Antibody edits against a Bartonella TIGR01244 family protein

The antibody Fv covers the N-terminal strands of a TIGR01244 family protein from Bartonella, the acidic turn between them and parts of the helices on either side. This surface offers a hydrophobic patch next to a cluster of carboxylates. All structures and binding changes here are computed predictions, not measurements.

Target sequence: MTIREIDEDVFVSGQITEEFVDELAQAGFKTIICNRPDKEETTQIDFARIKEKAEKCGMDVYYIPVSPPQLEQATIDHMQTTLQSAKKPILAYCRSGSRSSQLYQLIKNQTTIDKPHCP

Starting antibody: VH: QVQLVQSGAEVKKPGSSVKVSCKASGYTKGFYVASWVRQAPGQGLEYLGIIIDIAGSTNYNEKFKGRVTITADKSTSTAYMELSSLRSEDTAVYYCARKIYFRGSPKRKLDVWGQGTMVTVSS VL: DVVMTQSPLSLPVTLGQPASISCRSSQSLDNSDDYNVLYWFQQRPGQSPRRLIYKISNRDSGVPDRFSGSGSGTDFTLKISRVEAEDVGVYYCMQSSPDTRTFGQGTKLEIK

Predicted complex (target, then binder):
């Protein structure tokens, strides 16, 4: 499993385990975002197990699944709203971290484009 | 107050390897991103790679991929950088730096640098 | 890869006068960066580098308010409103993205 920092206080990874949730809690992570739909693989740990563990460790946890190739506006809106209020540091995960990273960058680019800037 | 203490200066022959250590001094709770940066004499700064101490995940500068290995020991709060197949142009001061994320204090981040380790590669 | 180009490379300044250092990236940083991971570092003679500015304009703890960072897109600036003797050293910009970290070549600030 590979974890990457994609922004200040924002990290992405592939599929996590309950044991890794303990590590995240010990490290002081506050928020887990799952961008992986349940049942993508037969051996996949369901979101419900991650959620239960995260809540027991006192972390906020969100289910915002991304099913390629379509990225629905409702999913973008949900992620954007979540990111506006999420306590940091944040870990977002999917199968490899790629979907989580792409969705995050899309939202941050939308926010940057909407802001006035000096040409 | 956290300090990073690096291992001492080394003199190496071409073709050998060097392993530089970087230990955090002082009490810290949380996690860190450790970066390694070098500076050849009279030159600017050059990034080598990073490690995140949670999962041991690394990212390397492509220029050094295959020659650089960065590791961390969570139990001793020590990060390591090993550079193999040394050449004379690898003569530099090697710095470790950490971005420390304090547990329970999300706005309090500390960016701290070690004192540097001179590595001289000569025949 | 993103190339960071600093200007000037040598900056002699009279004590008490302002100084300005430019950093230009080969690619726009806007697309990665409402978290714009453009940093400024100071290296005093004989010392390790230290971070001055993170995320374009945020001063790090203990950095005097005479230092300010600004910019967007490909153009970024570090300003020192009134240069003091302890400001002598080399200043580096750095971009940081998920995949790469790249320093500018440095600007040597000297008191003339």
């Amino acid at each position: 499993m590979t974890i990457r920092e994609i922004d200040e206080d924002v990290f992405v990874s592939g599929q996590i385990t309950e044991e890794f949730v303990d590590e995240l809690a010990q490290a002081g992570f506050k928020t887990i975002i799952c961008n992986r739909p349940d049942k993508e693989e037969t051996t996949q740990i369901d979101f419900a197990r991650i959620k239960e563990k995260a809540e027991k460790c006192g972390m906020d946890v969100y289910y915002i699944p991304v099913s390629p190739p379509q990225l629905e506006q409702a999913t973008i809106d949900h992620m954007q709203t979540t990111l506006q209020s999420a306590k940091k540091p944040i870990l977002a995960y999917c199968r490899s971290g790629s979907r989580s990273s792409q969705l995050y960058q899309l939202i941050k680019n939308q926010t940057t484009i909407d802001k006035p800037h000096c040409p | 107050q956290v300090q990073l203490v690096q291992s001492g200066a080394e003199v190496k022959k071409p073709g050998s390897s060097v392993k530089v250590s970087c230990k955090a001094s002082g009490y810290t709770k949380g996690f860190y991103v450790a970066s390694w940066v070098r500076q050849a004499p009279g030159q600017g700064l050059e990034y080598l790679g990073i490690i995140i101490d949670i999962a041991g995940s690394t990212n390397y500068n492509e220029k050094f991929k295959g020659r650089v290995t960065i590791t961390a020991d969570k139990s001793t709060s020590t990060a390591y950088m090993e550079l193999s197949s040394l050449r004379s142009e690898d003569t530099a001061v090697y710095y470790c730096a950490r971005k420390i994320y304090f547990r329970g204090s999300p706005k309090r981040k500390l960016d701290v640098w070690g004192q540097g380790t001179m590595v001289t590669v000569s025949s | 890869d993103v190339v960071m180009t600093q200007s000037p490379l040598s900056l002699p300044v009279t004590l008490g006068q302002p100084a300005s250092i430019s950093c230009r990236s080969s690619q726009s940083l806007d697309n990665s960066d409402d978290y714009n991971v453009l940093y400024w570092f100071q290296q005093r003679p004989g010392q390790s580098p230290r971070r001055l500015i993170y995320k374009i304009s945020n001063r790090d703890s203990g950095v005097p308010d005479r230092f300010s960072g600004s910019g967007s897109g490909t153009d970024f600036t570090l300003k020192i409103s009134r240069v003091e003797a302890e400001d002598v050293g080399v200043y580096y910009c750095m971009q940081s993205s998920p995949d790469t970290r790249t320093f500018g070549q440095g600007t040597k600030l000297e008191i003339k």

Numbering runs sequentially along each chain. Antibody residues are marked heavy or light, and unmarked residues belong to the target. At the start, heavy F31, I52, I54 and A55 cover the patch formed by I3, F11, F20, A27 and F29, while heavy K99 and K109 pair with the target's E5, E8 and D9. Each candidate is made from, and compared with, the best design so far, called the parent.

Candidate 1 is heavy I52P + light R101K. The isoleucine, in CDR-H2, rests on I3, R4 and F11, and the arginine, in CDR-L3, only grazes E5. Computed binding goes down sharply. No reliable pose emerges, but proline probably gives up strand packing and distorts the loop; the light edit's share cannot be separated.

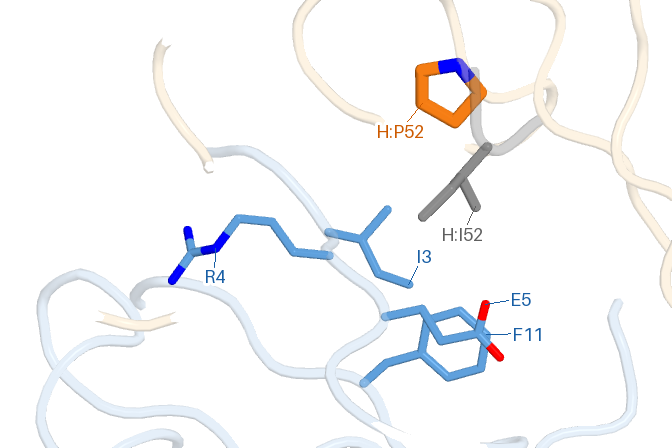
Heavy I52P near I3, R4, E5 and F11, with the old side chain gray, the new one orange and target residues blue. Throughout, dashed lines are the polar contacts of just the one model drawn; a bond that most other predictions lack is treated as absent in the text.

Candidate 2 makes heavy R108Y, at a CDR-H3 position with no lasting target contact. It ranks about level with the parent, which is kept. The tyrosine finds no partner either, although heavy K109 now leans on D9. This side chain seems to contribute little to recognition.

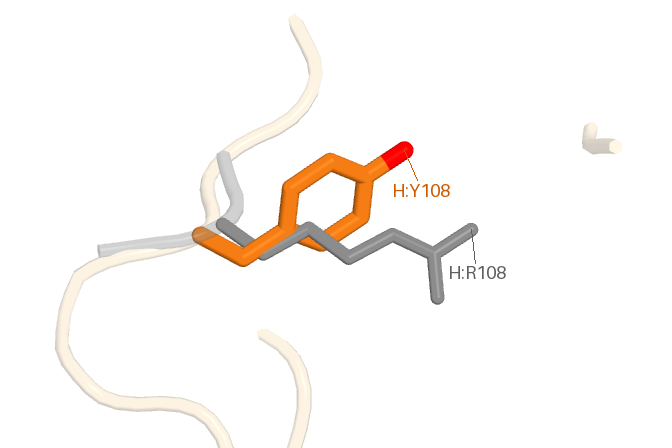
Heavy R108Y, with no target residue near enough to draw.

Candidate 3 is light Y35K, replacing a CDR-L1 ring that lies against D7, Y104 and K108. The modelled interaction is essentially unchanged, and the parent stays. The lysine hydrogen-bonds to N109, so either that bond offsets the lost packing or the ring adds little.

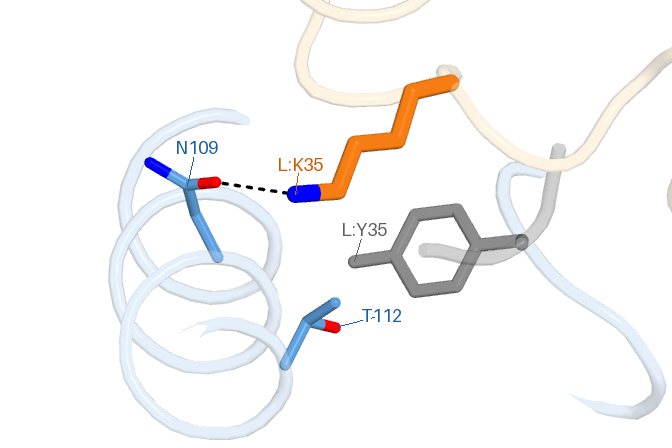
Light Y35K near N109 and T112, with the old binder laid onto the new pose.

Candidate 4 combines heavy I54V + light D34E. The CDR-H2 isoleucine touches F20, A27 and F29, and the CDR-L1 aspartate forms a salt bridge with K115. Computed binding goes up, and this becomes the parent. Valine keeps only F20 and glutamate just brushes Q105 and N109, so their own contacts do not explain the gain. Elsewhere, heavy S57 adds a hydrogen bond to the M1 backbone and heavy K109 settles against D9. The antibody may seat better overall, though neither edit can be credited alone.

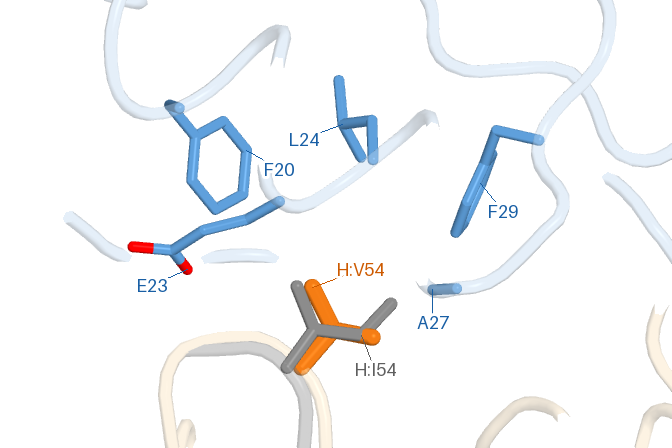
Heavy I54V among F20, E23, L24, A27 and F29.

Candidate 5 is heavy K99L + light Y35P. The CDR-H3 lysine bridges E5 and E8; the tyrosine contacts D7, Q105 and K108, and its backbone hydrogen-bonds to Q105. The pair ranks far worse and is dropped. With no dependable pose to inspect, I suspect the loss of a charge that serves two carboxylates, but the two edits are confounded.

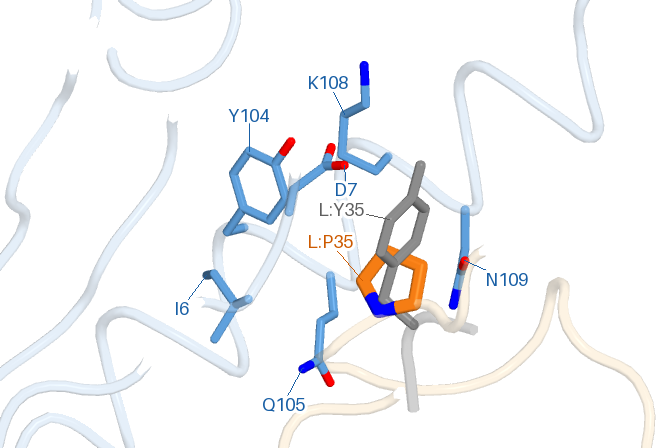
Light Y35P near I6, D7, Q105 and K108, with the variant laid onto the parent's pose.

Candidate 6 edits CDR-H3 twice, with heavy Y101F + R103G. The tyrosine lies on D9 and F11 and hydrogen-bonds to E5 and the D9 backbone, while the arginine rests on Q26. The modelled interaction gets much weaker, so the parent stands. The complex has no trustworthy arrangement. Phenylalanine lacks the bonding hydroxyl and glycine may loosen the loop; either could be responsible.

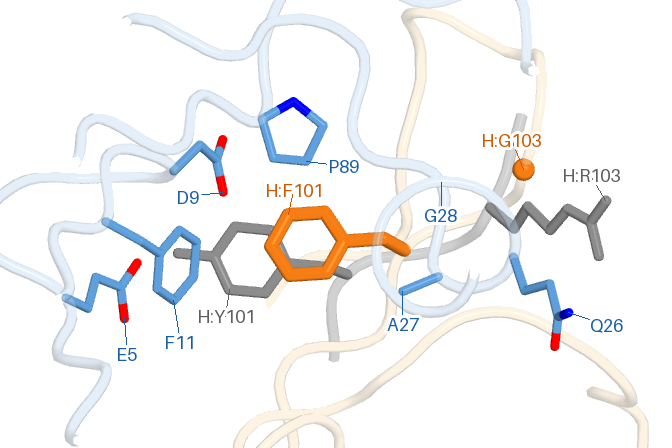
Heavy Y101F + R103G with the target's E5, D9, F11 and Q26.

Candidate 7 is heavy F31V, in CDR-H1, where the ring nestles among F11, A27, F29 and P89. Computed binding goes down, and the edit is discarded. Valine scarcely reaches A27 and the pose shifts. Heavy Y32 picks up D9, F11 and P89, but heavy Y101 loses both hydrogen bonds and heavy S57 loses its bond to M1. The large ring apparently both fills the patch and keeps neighbouring polar contacts in register.

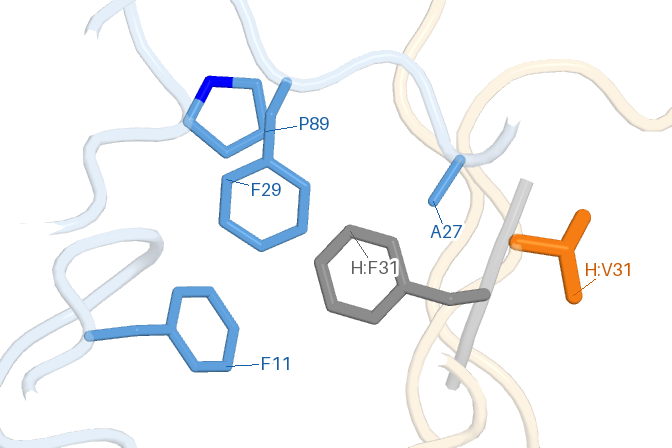
Heavy F31V facing F11, A27, F29 and P89.

Candidate 8 makes light Y35F + Y54H. The first tyrosine contacts D7, Q105 and K108, and the second, in the framework, skims E8. The ranking hardly moves, and neither edit is kept. Phenylalanine lies against D7, Y104, Q105, K108 and N109, with a backbone-to-backbone bond to I6, and histidine hydrogen-bonds to E8. Heavy K74 gains a salt bridge to E23, but heavy Y101 loses its D9 backbone bond and light P98 leaves I6. Gains and losses plausibly cancel.

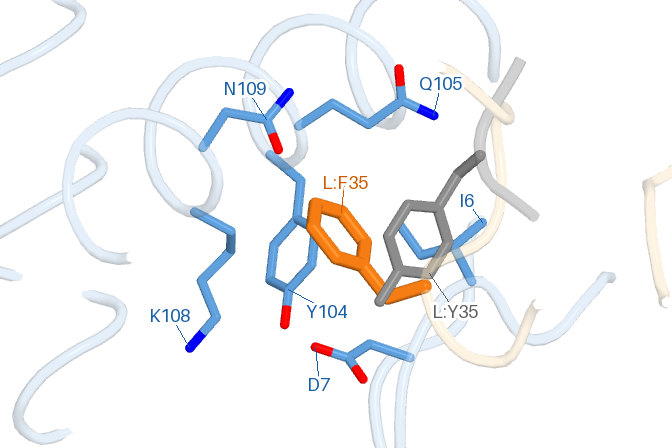
Light Y35F near I6, D7, Y104 and Q105, with the old binder laid onto the new pose.

Candidate 9 is heavy F31L + S57Y. The phenylalanine occupies the hydrophobic patch, while the CDR-H2 serine sits against T2 and I3 and hydrogen-bonds to the backbone of M1 and I3. There is a large fall in computed binding, and the parent remains. No clear pose results. Leucine may fill the patch poorly, and tyrosine may be too bulky so close to the target's backbone.

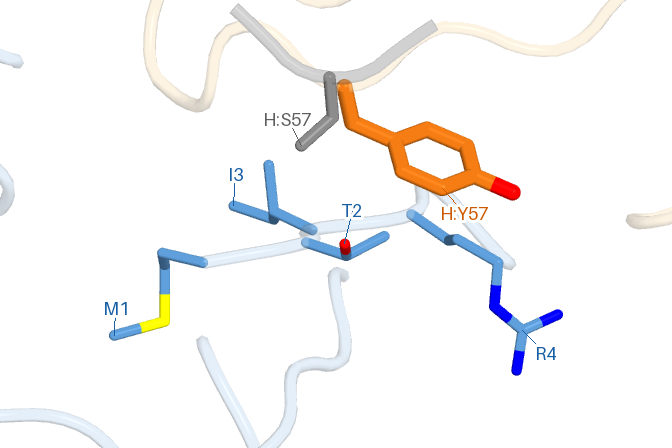
Heavy S57Y beside M1, T2, I3 and R4, with the variant laid onto the parent's pose.

Candidate 10 makes heavy I100F, at a CDR-H3 residue without a consistent target contact. It ranks worse and is set aside. The phenylalanine also stays off the target, yet heavy F31 loses P89, light Y35 trades K108 for I6, and light P98 moves from I6 to R4. The effect looks indirect, perhaps through repacking of the antibody's own loops.

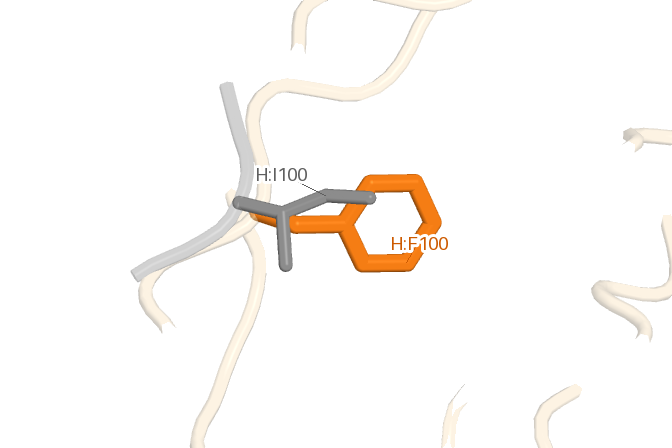
Heavy I100F, with no target residue within drawing range.

Candidate 11 is heavy S57R alone, replacing the serine that bonds to the backbone of M1 and I3. The modelled interaction becomes far weaker, and the serine is retained. No credible pose is found, but this time a single edit accounts for the loss. As tyrosine also appears in a losing candidate, the site likely needs a short side chain that can hydrogen-bond at close range.

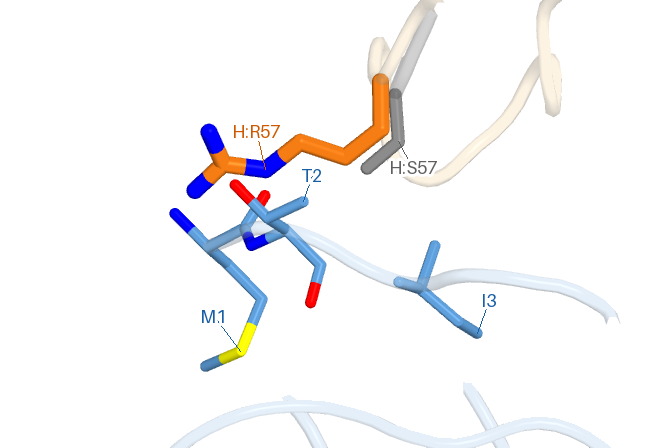
Heavy S57R beside M1, T2 and I3, with the variant laid onto the parent's pose.

Candidate 12 combines heavy R103Q + light Y39Q. The arginine touches Q26, and the CDR-L1 tyrosine hydrogen-bonds to E8. Computed binding drops, leaving the parent in place. Heavy Q103 lies against G28, while light Q39 has no stable contact, perhaps being too short to reach E8. The pose shifts: light D33 pairs with R4 and light Y35 engages E5, but heavy I52 loses R4 and F11, and heavy F31 loses P89. The new contacts seem not to repay the lost packing, whichever edit drives the shift.

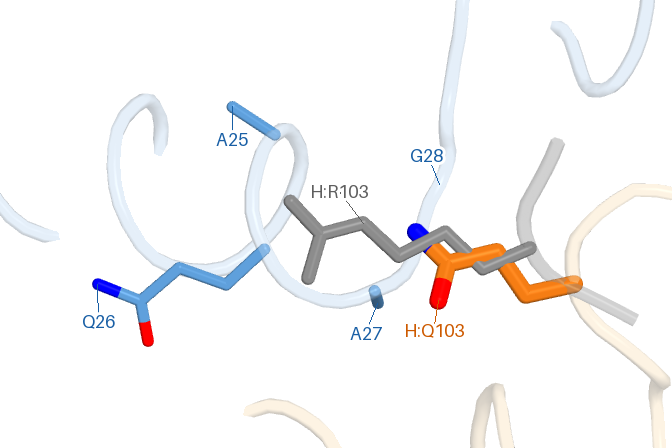
Heavy R103Q near A25, Q26, A27 and G28.

Candidate 13 is heavy F31S + K109N. The ring contacts F11, A27, F29 and P89, and the CDR-H3 lysine forms a salt bridge with D9. This ranks far below the parent and goes no further. Its placement on the target is uncertain. Removing a hydrophobic anchor and a charge together probably undermines both parts of the site.

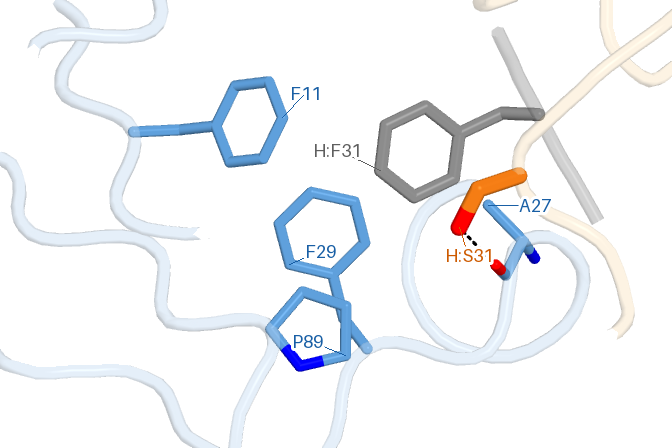
Heavy F31S facing F11, A27, F29 and P89.

Candidate 14 makes heavy K99L + K109Y, at the lysines that pair with E5 and E8 and with D9, respectively. Computed binding goes down steeply, and both lysines stay. No pose is convincing, presumably because the acidic cluster loses both countercharges. Each lysine has now been replaced in two large losses, though neither has been edited alone.

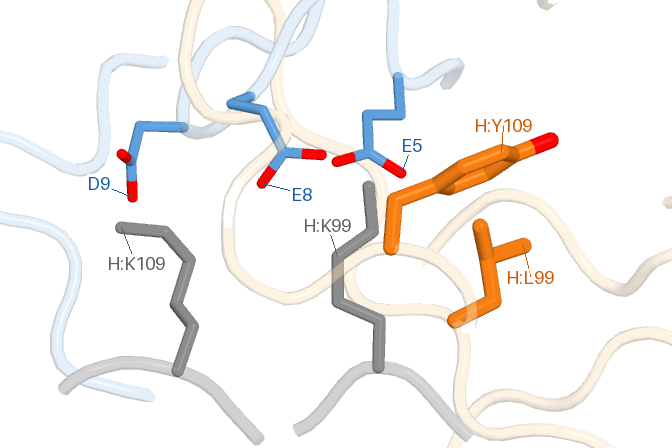
Heavy K99L + K109Y near E5, E8 and D9, with the variant laid onto the parent's pose.

Candidate 15 is heavy A55G, at a CDR-H2 alanine that touches F20. The modelled interaction gets stronger, making this the new parent. The glycine backbone hydrogen-bonds to E23, heavy V54 adds packing against E23 and F29, and heavy K74 forms a salt bridge with E23, although heavy S57 gives up its M1 bond. Losing the methyl probably lets the loop fit more closely against the helix.

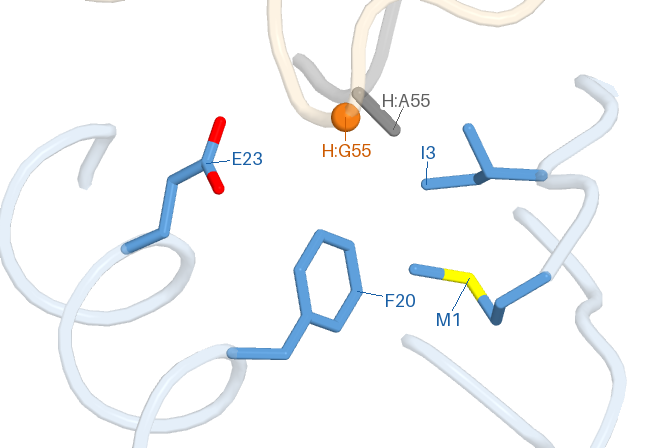
Heavy A55G with M1, I3, F20 and E23.

Candidate 16 makes light Y35P + V37T in CDR-L1. The tyrosine now touches I6, D7 and Q105, with a backbone bond to Q105, and the valine has no regular target contact. The pair ranks better and is carried forward. Proline keeps I6 and Q105, while threonine stays clear of the target. These contacts do not explain the gain; a better-ordered loop is one possibility, and either edit could contribute. That proline is tolerated here points toward heavy K99L as the trouble in candidate 5, though the backgrounds differ.

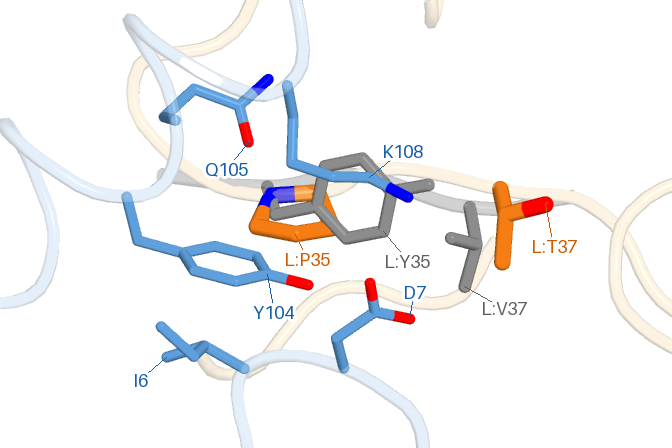
Light Y35P + V37T near I6, D7, Y104, Q105 and K108.

Candidate 16 is the best design overall, carrying heavy I54V + A55G and light D34E + Y35P + V37T. It ranks far better than the start, and its interface is predicted with confidence.

Final antibody: VH: QVQLVQSGAEVKKPGSSVKVSCKASGYTKGFYVASWVRQAPGQGLEYLGIIIDVGGSTNYNEKFKGRVTITADKSTSTAYMELSSLRSEDTAVYYCARKIYFRGSPKRKLDVWGQGTMVTVSS VL: DVVMTQSPLSLPVTLGQPASISCRSSQSLDNSDEPNTLYWFQQRPGQSPRRLIYKISNRDSGVPDRFSGSGSGTDFTLKISRVEAEDVGVYYCMQSSPDTRTFGQGTKLEIK

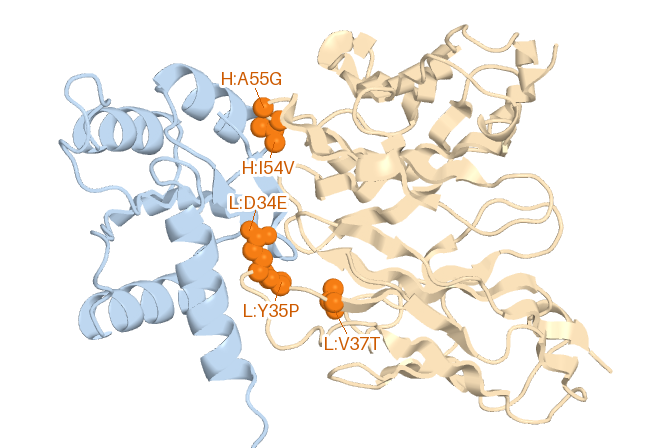
The whole final complex, with the target pale blue, the binder pale orange and side chains that differ from the start as orange spheres.

The predictions favor a binder that covers the hydrophobic patch and answers the acidic cluster together. On the patch, that means an aromatic ring at heavy 31, isoleucine at heavy 52 against the strands, and compact residues nearby: valine at heavy 54 and glycine at heavy 55 by the helix bearing F20 and E23, and serine at heavy 57 on the I3 backbone. At E5, E8 and D9, they favor lysines at heavy 99 and 109 and tyrosine at heavy 101. Single edits support the choices at heavy 31, 55 and 57; the others rest on contacts and paired edits.

Around the rim, the final model pairs heavy K74 with E23, light E34 and D99 with R4, and light K55 with D7, though that lysine also lies near the like-charged K108. Light 35 is permissive and needs no aromatic ring. The predictions argue against shrinking heavy 31, adding bulk at heavy 57 or 100, and stripping the charges or hydroxyl that face the acidic cluster. With less certainty, they also disfavor proline at heavy 52 and replacing heavy R103 or light Y39.